Scientist: The target is bacterial 2-amino-1-hydroxyethylphosphonate dioxygenase (glycine-forming): MPTPAQIIDSTFALYAHHGSDDYIGEAITQLEHMSQAAQLAMAEGFDDEVVLAAFFHDIGHLCGGDASMGGYGVVSHERIGAEYLRRCGFGERMARLVQYHVEAKRYLTLRQAGYYQRLSEASRRTLEYQGGVMSEAEADAFERDPLFEVSLRMREWDERAKEVGVPVVDLDGLKQRALALL

The starting antibody Fv, numbered sequentially along each chain, is: VH: QVQLVQSGGEVKKPGASVKVSCKASGYNITASVISWVRQAPGQGLEWMGWILPSDGFTKYAQKVQGRVSMTIDTHTSTANMELRSLRSDDTAVYYCAKGPDFDDDDGDYTNLEVWGQGTTVTVSS VL: DVVMTQSPLSLPVTLGQPASISCRSSQSILDSDGNYLLSWFQQRPGQSPRRLIYKVSNRASGVPDRFSGSGSGTDFTLKISRVEAEDVGVYYCMQDYYLPLTFGGGTKVEIK

A model of the two together, with the target as the first chain:
């Protein structure tokens, strides 16, 4: 059984090995994208579980899934990432926030007028692979989820985390925060 | 400049279908959302739905869901709205309207910037 | 659905005098960039609607500067500083943040 420290080292090693890969359709790396999402969560004053959910939200792209969304990333990366974090011993709240960042996209496409047009080409192209626009019933259920409001914030950070030239977050600091949650 | 010119008015019986066309000129039809809005006699404005011409993505208002189809013919720069199973309360003026072009410098996505002249559809028994 | 409530429903005005129309949304229409997505439309008798104002206070191209918009939160106002005969018609607010797009019930402006 790996120790919490070994789990954290293995998890962050995914970023060291694969995190310099290009974030698909953008001028930044996977690490830069996820680092910026974490920084946005910290700037808004969220707790460490949310901050780390933002940092880990695309970790499923780093986990080596086999299927591709027509060159736009790993099919079901949000579920792969959520399951990876569960296997690491992180709480259900973090895993659900990671999984729900795709559900939030599906929801906002249904409910928010300008949302679809503001999506990147990659995010628009992948919508069908991710289940498409939410049904009214799915949206009603999602609105009742305790994580609904935070999931919408997660999606906003995901959409905004595309700035060129932003320094990567203090990774040693994030490791310590993650260790404390295990 | 930018114009949306709609097809002529129609008189229909209950249960029939109507197709209203909206021809765009002065811009690339794939560059913005096309919405359809209707107005029953003496009443206010009701949004029916929209289509993104670049990929055909649509969203319909729930009241007309299942009876409406919105399509684009990019070759003729024409948006079409078909309403099926007409009822007398579908009697209205039907408008197409476009939002601003995507990738404008200001990133503005506000809807219903430019309107067609309207198409009167009368459904009478 | 977001409900847009306009007042008054009917607004008789004297030529050359100011006019003010109120609109209230049933929930916030503030986007992530800090803009309230509220538009105003004018419909003259027998004509299609024309957008006057978007994002609360931005005049659309060709709209005279006697039209102005203001507001924040859920409360918004269209003002006409000096009403002219051509301003007769029905005015609608619309929220542009949530789907479905929803309009207020309209305010009919008439010359007394």
């Amino acid at each position: 059984m790996p120790t919490p420290a070994q789990i954290i080292d293995s998890t962050f090693a995914l970023y060291a090995h694969h995190g310099s890969d290009d974030y698909i359709g953008e001028a930044i790396t996977q690490l830069e994208h996820m680092s910026q999402a974490a920084q946005l969560a910290m700037a808004e004053g969220f707790d460490d579980e949310v901050v780390l959910a933002a940092f880990f939200h695309d970790i499923g792209h780093l986990c080596g899934g086999d299927a591709s969304m027509g060159g736009y990333g790993v099919v079901s990366h949000e579920r792969i990432g959520a399951e990876y974090l569960r296997r690491c011993g992180f709480g259900e709240r973090m895993a659900r926030l990671v999984q729900y960042h795709v559900e939030a996209k599906r929801y906002l496409t249904l409910r928010q007028a300008g949302y679809y047009q503001r999506l990147s080409e990659a995010s628009r192209r992948t919508l069908e692979y991710q289940g498409g626009v939410m049904s009214e019933a799915e949206a009603d259920a999602f609105e009742r989820d305790p994580l609904f409001e935070v999931s919408l914030r997660m999606r906003e950070w995901d959409e905004r985390a595309k700035e060129v030239g932003v320094p990567v977050v203090d990774l040693d600091g994030l490791k310590q925060r993650a260790l404390a949650l295990l | 400049q930018v114009q949306l010119v709609q097809s002529g008015g129609e008189v229909k019986k209950p249960g029939a279908s109507v197709k209203v066309s909206c021809k765009a000129s002065g811009y690339n039809i794939t560059a913005s959302v096309i919405s359809w809005v209707r107005q029953a006699p003496g009443q206010g404005l009701e949004w029916m739905g929209w289509i993104l011409p670049s990929d055909g993505f649509t969203k319909y208002a729930q009241k007309v869901q299942g009876r409406v189809s919105m399509t684009i013919d990019t070759h003729t720069s024409t948006a079409n709205m078909e309403l099926r199973s007409l009822r007398s309360d579908d009697t209205a003026v039907y408008y197409c309207a476009k939002g601003p072009d995507f990738d404008d410098d200001d990133g503005d996505y506000t809807n219903l910037e430019v309107w067609g002249q309207g198409t009167t559809v009368t459904v009478s028994s | 659905d977001v409900v847009m409530t306009q007042s008054p429903l009917s607004l008789p005005v004297t030529l050359g005098q100011p006019a003010s129309i109120s609109c209230r949304s049933s929930q916030s229409i503030l986007d992530s960039d800090g803009n309230y997505l509220l538009s105003w439309f004018q419909q003259r008798p027998g004509q299609s609607p024309r957008r006057l104002i978007y994002k609360v206070s931005n005049r659309a191209s060709g709209v005279p500067d006697r039209f102005s918009g203001s507001g924040s939160g859920t409360d918004f106002t269209l003002k006409i500083s000096r009403v002219e005969a051509e301003d007769v018609g029905v005015y609608y607010c619309m929220q542009d943040y949530y789907l479905p797009l929803t309009f207020g019930g309209g305010t009919k402006v008439e010359i007394k």

Colleague: All structures here, and all verdicts on whether binding rises, falls or holds, are computed rather than measured.

Scientist: VL L99 lies against target Q112 and A113, and its backbone hydrogen-bonds to that of target R111. Can I order L99R without worrying about losing binding?

Colleague: No, predicted binding drops, so leucine stays. The variant has no reliable placement on the target. A charged side chain may be a poor substitute for leucine's nonpolar packing, particularly beside target R111.

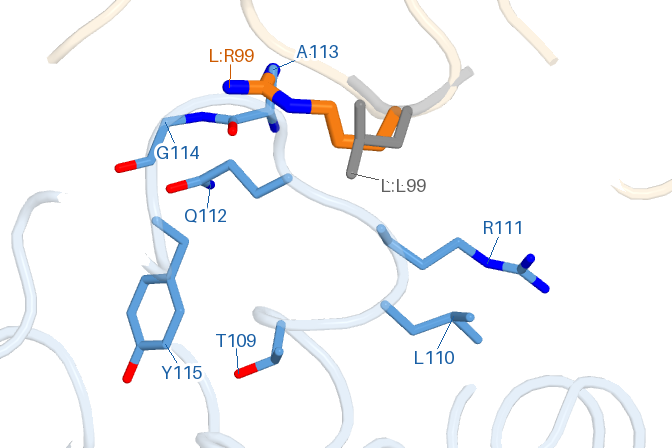
VL L99R laid onto the earlier pose, with the old side chain gray, the new one orange and target residues, including R111, Q112 and A113, blue. Only one of the repeated predictions is pictured each time, with dashes for its possible hydrogen bonds; the text counts only contacts that most of the models share.

Scientist: VL S32 touches target E156 and hydrogen-bonds to it. Does S32A gain or lose affinity relative to the working design?

Colleague: Neither, by the prediction, and we keep serine. Alanine still touches target E156 without the hydrogen bond, which suggests that bond contributes little.

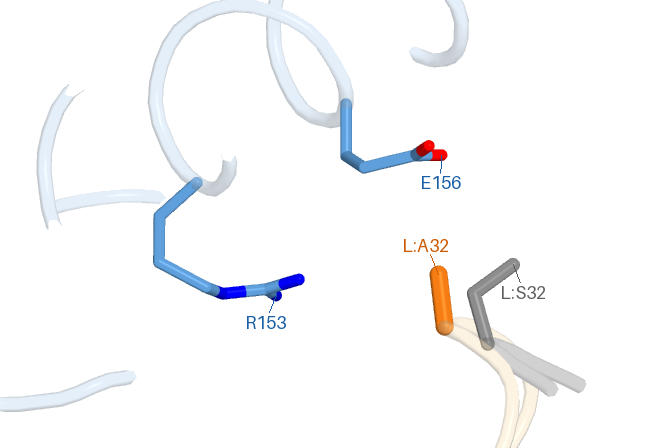
VL S32A beside target R153 and E156.

Scientist: VH D55 hydrogen-bonds to target Y116 and rests against it, while VL Y98 only grazes target R111, Q112 and A113. Does a design with VH D55K and VL Y98I lose affinity?

Colleague: Yes, the predicted loss is large, and neither is kept. No dependable binding mode emerges. Reversing the charge on a hydrogen-bonding residue is a plausible cause, but this design cannot separate the two substitutions.

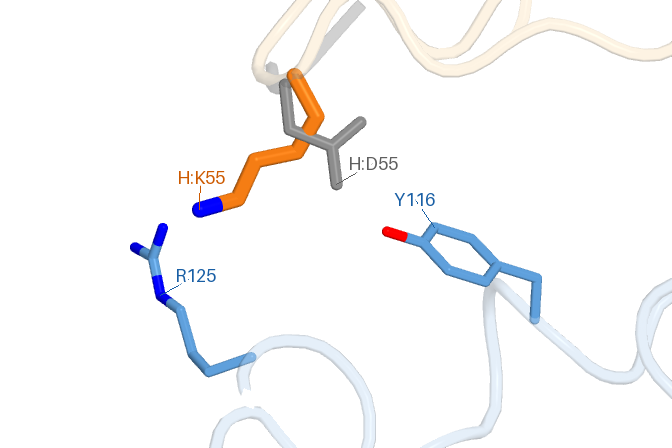
VH D55K laid onto the earlier pose, with target Y116 and R125.

Scientist: Tighter or looser binding after VH D55N alone, at that same contact with target Y116?

Colleague: Far looser in the model, with no trustworthy pose, so aspartate stays. Asparagine is nearly the same size and can hydrogen-bond too, so the negative carboxylate itself probably matters. That would also fit the lysine result.

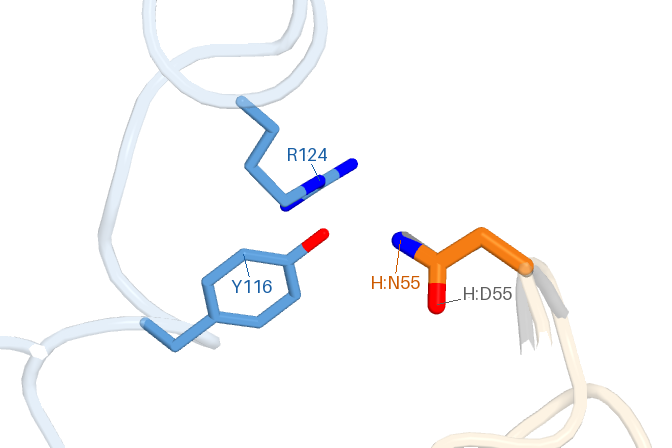
VH D55N laid onto the earlier pose, with target Y116 and R124.

Scientist: Back to VL S32 and its hydrogen bond to target E156. Can I order S32F without risking binding?

Colleague: Yes, binding is expected to improve, and this becomes the working design. Phenylalanine lies against target R153 and E156, and neighboring VL D33 gains a salt bridge to target R160. Charged side chains have nonpolar stems, and covering those with a ring may help, as may the new charge pair.

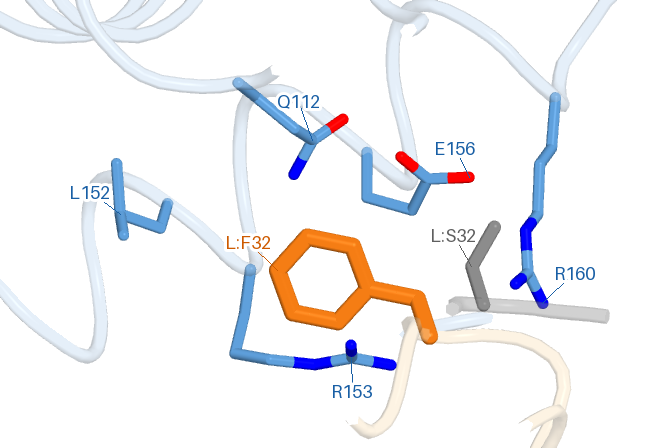
VL S32F with target R153, E156 and R160.

Scientist: With VL D33 now paired to target R160, does D33W lose affinity?

Colleague: Yes, computed affinity falls sharply, and we keep aspartate. The model cannot place this variant with confidence. Tryptophan removes the charge and adds bulk, and either could be responsible.

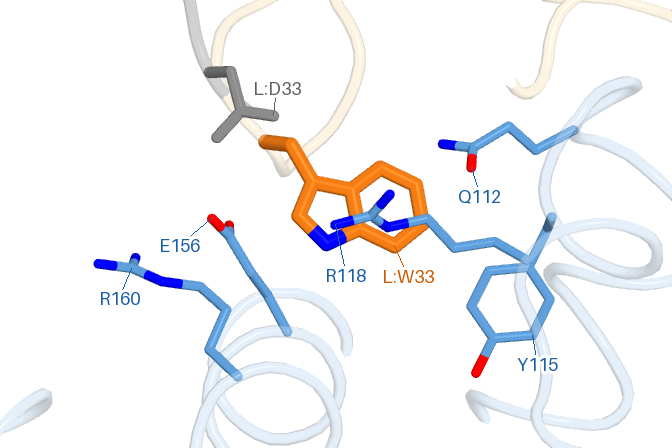
VL D33W with target R118, E156 and R160.

Scientist: VL Y97 presses on target Q112, hydrogen-bonds to it, and shares a backbone hydrogen bond with target A113. Tighter or looser after Y97H?

Colleague: Neither, really, as modelled, so tyrosine stays. Histidine retains the packing and the backbone bond but lacks the hydrogen bond to target Q112, which therefore looks dispensable.

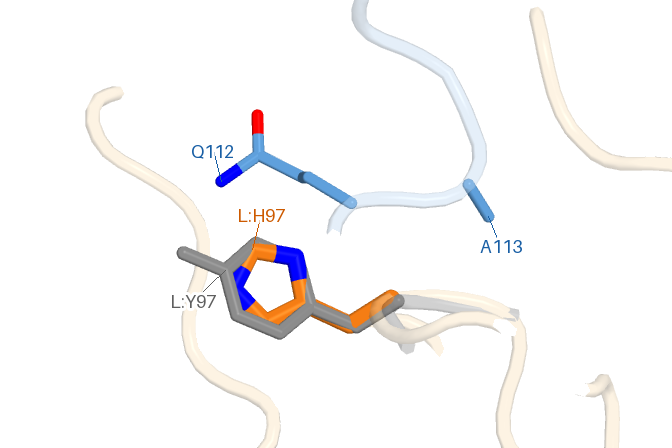
VL Y97H beside target Q112 and A113.

Scientist: Can I replace the same tyrosine against target Q112 and A113 with arginine, VL Y97R, and keep binding?

Colleague: No, expect a large drop, so it is set aside. There is no convincing pose to inspect. Since histidine is tolerated, the site may prefer a flat aromatic ring to a long, charged chain.

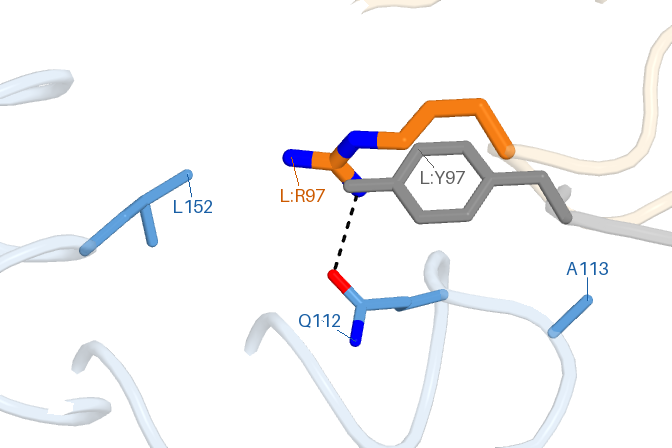
VL Y97R with target Q112, A113 and L152.

Scientist: VL L101 makes only glancing contact with target A113. Does L101M gain or lose affinity?

Colleague: It loses a great deal of predicted affinity and has no well-defined placement, so leucine stays. That faint contact doesn't explain the result. Leucine might support the shape of CDR-L3, but that is a guess.

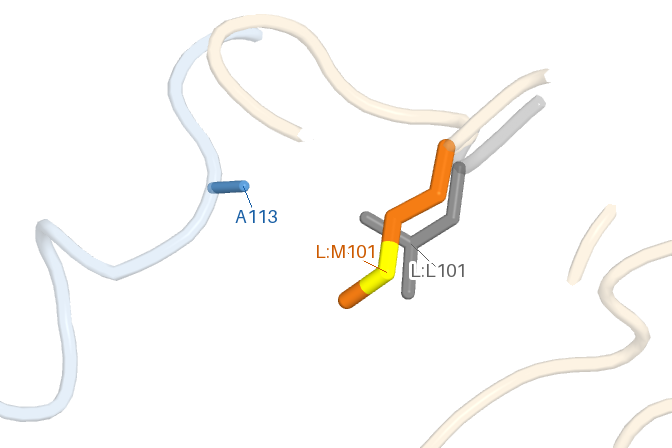
VL L101M near target A113.

Scientist: In the working design, VH W50 sits against target A113 and Q117. Does W50V lose affinity?

Colleague: No, modelled affinity is about the same, though we retain tryptophan. Valine makes no consistent contact with the target, so the large ring's packing seems to add little here.

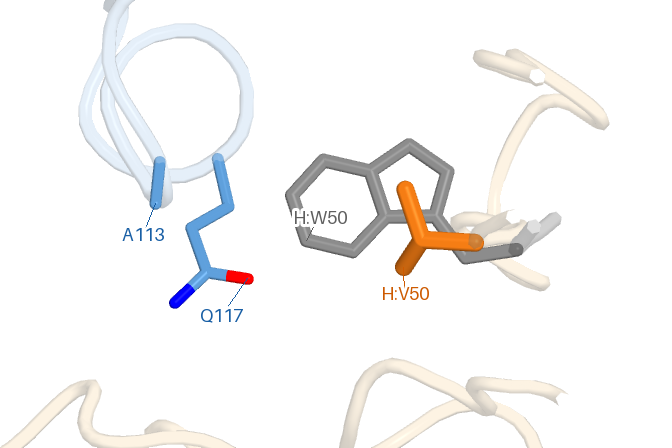
VH W50V with target A113 and Q117.

Scientist: VH L52 touches target Y116, and VH Y109 touches target Q117 and R118. Tighter or looser after L52D and Y109T together?

Colleague: Tighter, the prediction says, and both enter the working design. VH D52 hydrogen-bonds to target Q117, while VH T109 has no persistent target contact. The new bond may suit this polar spot, or removing the tyrosine may help; neither substitution can take the credit alone.

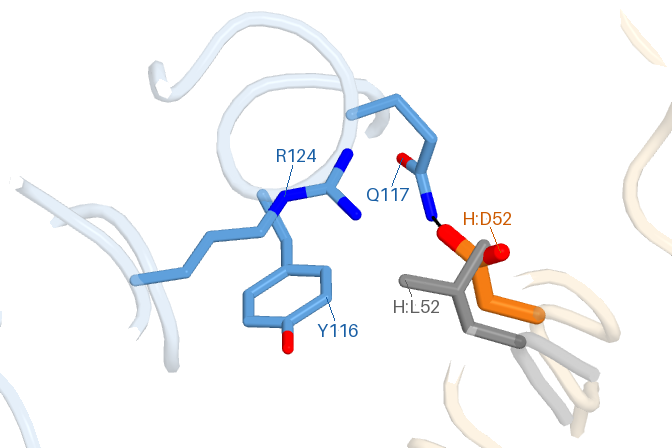
VH L52D with target Y116, Q117 and R124.

Scientist: VL F32 covers target R153 and E156. Is F32W safe to order?

Colleague: Yes, predicted binding holds steady, and phenylalanine stays. Tryptophan keeps those contacts, reaches target E44, W157 and R160, and hydrogen-bonds to target E156. Elsewhere, VH D52 gains packing with target Y116, and VL L99 with target R111. Despite the extra contacts, phenylalanine apparently supplies most of what a ring can offer here.

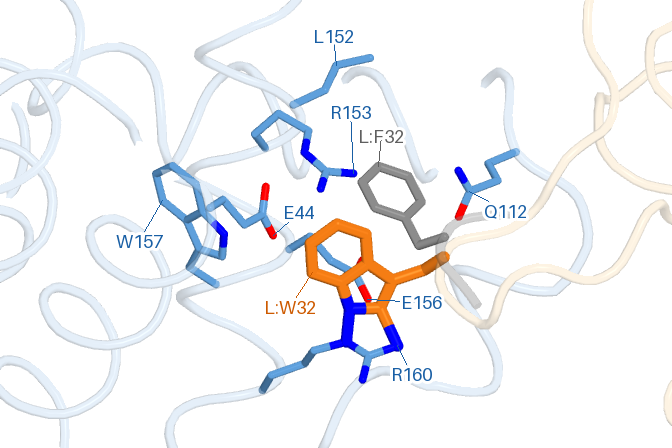
VL F32W with target E44, R153, E156, W157 and R160.

Scientist: VL D33 still forms its salt bridge to target R160. With the two VH substitutions in place, does D33W gain or lose affinity?

Colleague: It again loses heavily in the prediction, and aspartate remains. This time tryptophan is modelled against target R118 and R160. Laying a ring on these arginines seems a poor replacement for pairing with the charge.

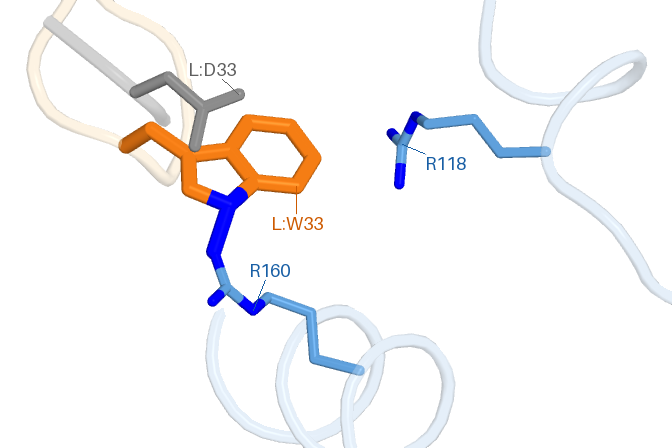
VL D33W beside target R118 and R160.

Scientist: VL L99 still has its backbone bond to target R111 and its packing against target Q112 and A113. Does L99F lose affinity?

Colleague: No, it gains computed affinity and joins the working design. Phenylalanine keeps those contacts and also leans on target R111. VH W50 picks up target G114 and VH K59 hydrogen-bonds to the backbone of target L110, although VH D55 loses a salt bridge it had to target R124. The broader nonpolar face probably fits this stretch better.

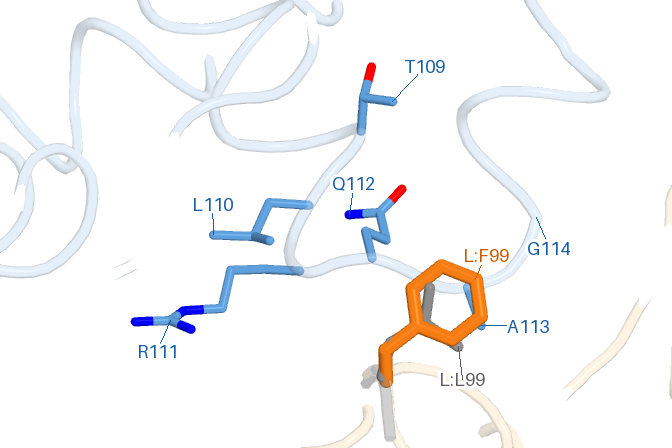
VL L99F along target T109 through G114.

Scientist: Tighter or looser after VL F99N, which replaces that ring against target R111, Q112 and A113?

Colleague: Looser, as predicted, so phenylalanine stays. Asparagine keeps the backbone bond and adds a hydrogen bond to the backbone of target L110, but no longer packs against target Q112. VH K59 loses its own bond to target L110, and VH W50 shifts from target A113 and G114 to Q117. VH D52 and D55 both gain salt bridges to target R124, yet the new polar contacts apparently don't repay the lost packing.

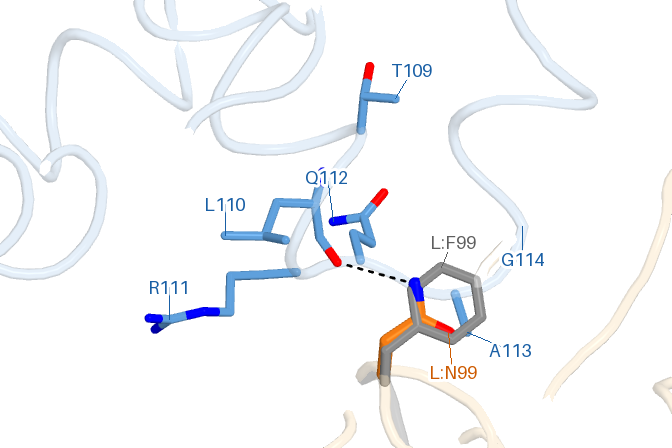
VL F99N with target L110, R111, Q112 and A113.

Scientist: VH D52 hydrogen-bonds to target Q117. Can I order D52Y without losing binding?

Colleague: No, binding is expected to drop, and we keep aspartate. Tyrosine rests on target Y116 and Q117 without that bond. VH V33 loses contact with target Q117, and VH W50 with target A113 and G114, suggesting that the bulky ring also displaces its neighbors.

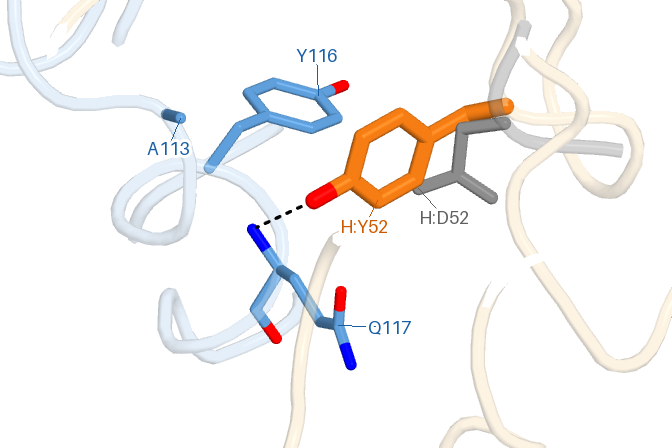
VH D52Y with target A113, Y116 and Q117.

Scientist: Returning to the VL F99 ring on target R111, Q112 and A113, does F99T gain or lose affinity?

Colleague: It loses predicted affinity and isn't carried forward. Threonine hydrogen-bonds to the backbone of target L110 and keeps the backbone bond to target R111, but packs only against target A113. VH D55 regains its salt bridge to target R124 and VH K59 touches target L110, while VH W50 loses target G114. As with asparagine, a small polar group seems unable to replace the ring's coverage.

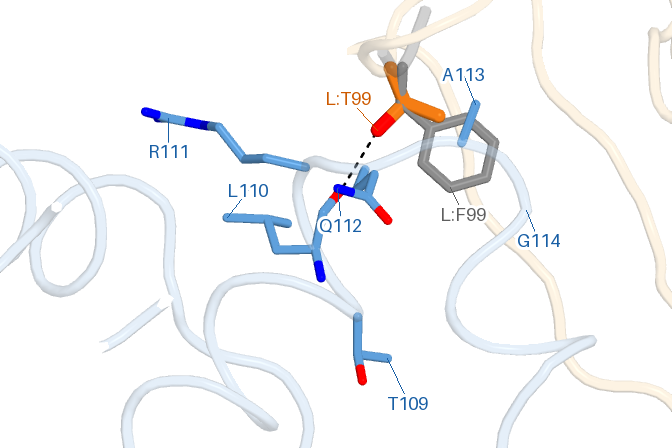
VL F99T with target L110, R111, Q112 and A113.

Scientist: Which design is best overall?

Colleague: The one carrying VH L52D and Y109T with VL S32F and L99F. It is predicted to bind far better than the start, with moderate confidence in the modelled interface. Its sequence is: VH: QVQLVQSGGEVKKPGASVKVSCKASGYNITASVISWVRQAPGQGLEWMGWIDPSDGFTKYAQKVQGRVSMTIDTHTSTANMELRSLRSDDTAVYYCAKGPDFDDDDGDTTNLEVWGQGTTVTVSS VL: DVVMTQSPLSLPVTLGQPASISCRSSQSILDFDGNYLLSWFQQRPGQSPRRLIYKVSNRASGVPDRFSGSGSGTDFTLKISRVEAEDVGVYYCMQDYYFPLTFGGGTKVEIK

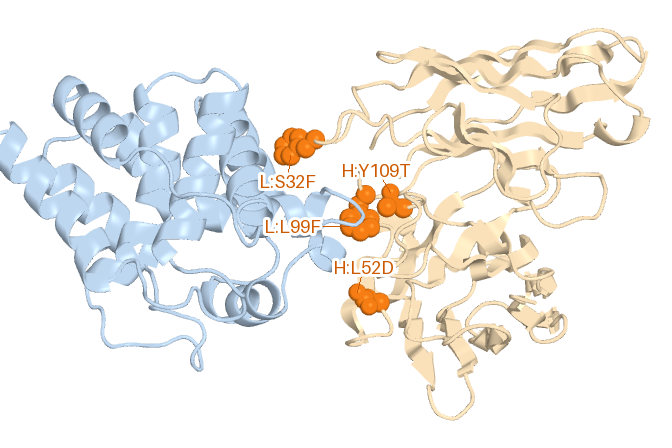
The whole final complex, with the target pale blue, the binder pale orange and side chains that differ from the start as orange spheres.

Scientist: What does this target want from a binder?

Colleague: On VL, the predictions favor aromatic rings: phenylalanine at 99 along target R111 to A113, tyrosine or histidine at 97 against target Q112, and phenylalanine or tryptophan at 32 on the target helix bearing R153 and E156. VL 97 and 99 also bond backbone to backbone with the target. Aspartate is favored at VL 33, opposite target R160, and leucine at VL 101, for unclear reasons.

On VH, they favor aspartate at 55, bonded to target Y116, and aspartate at 52, bonded to target Q117, though the gain from the latter comes together with VH Y109T. VH F57 covers target T109, Y116 and V133, VH V33 and F102 meet target Q117, and VH K59 bonds to target L110, but no substitution probes those positions. VH 50 tolerates valine.

The predictions argue against replacing those aspartates, putting arginine at VL 97 or 99, or exchanging the VL 99 ring for a small polar side chain. Extra contacts or hydrogen bonds alone are no assurance of tighter predicted binding.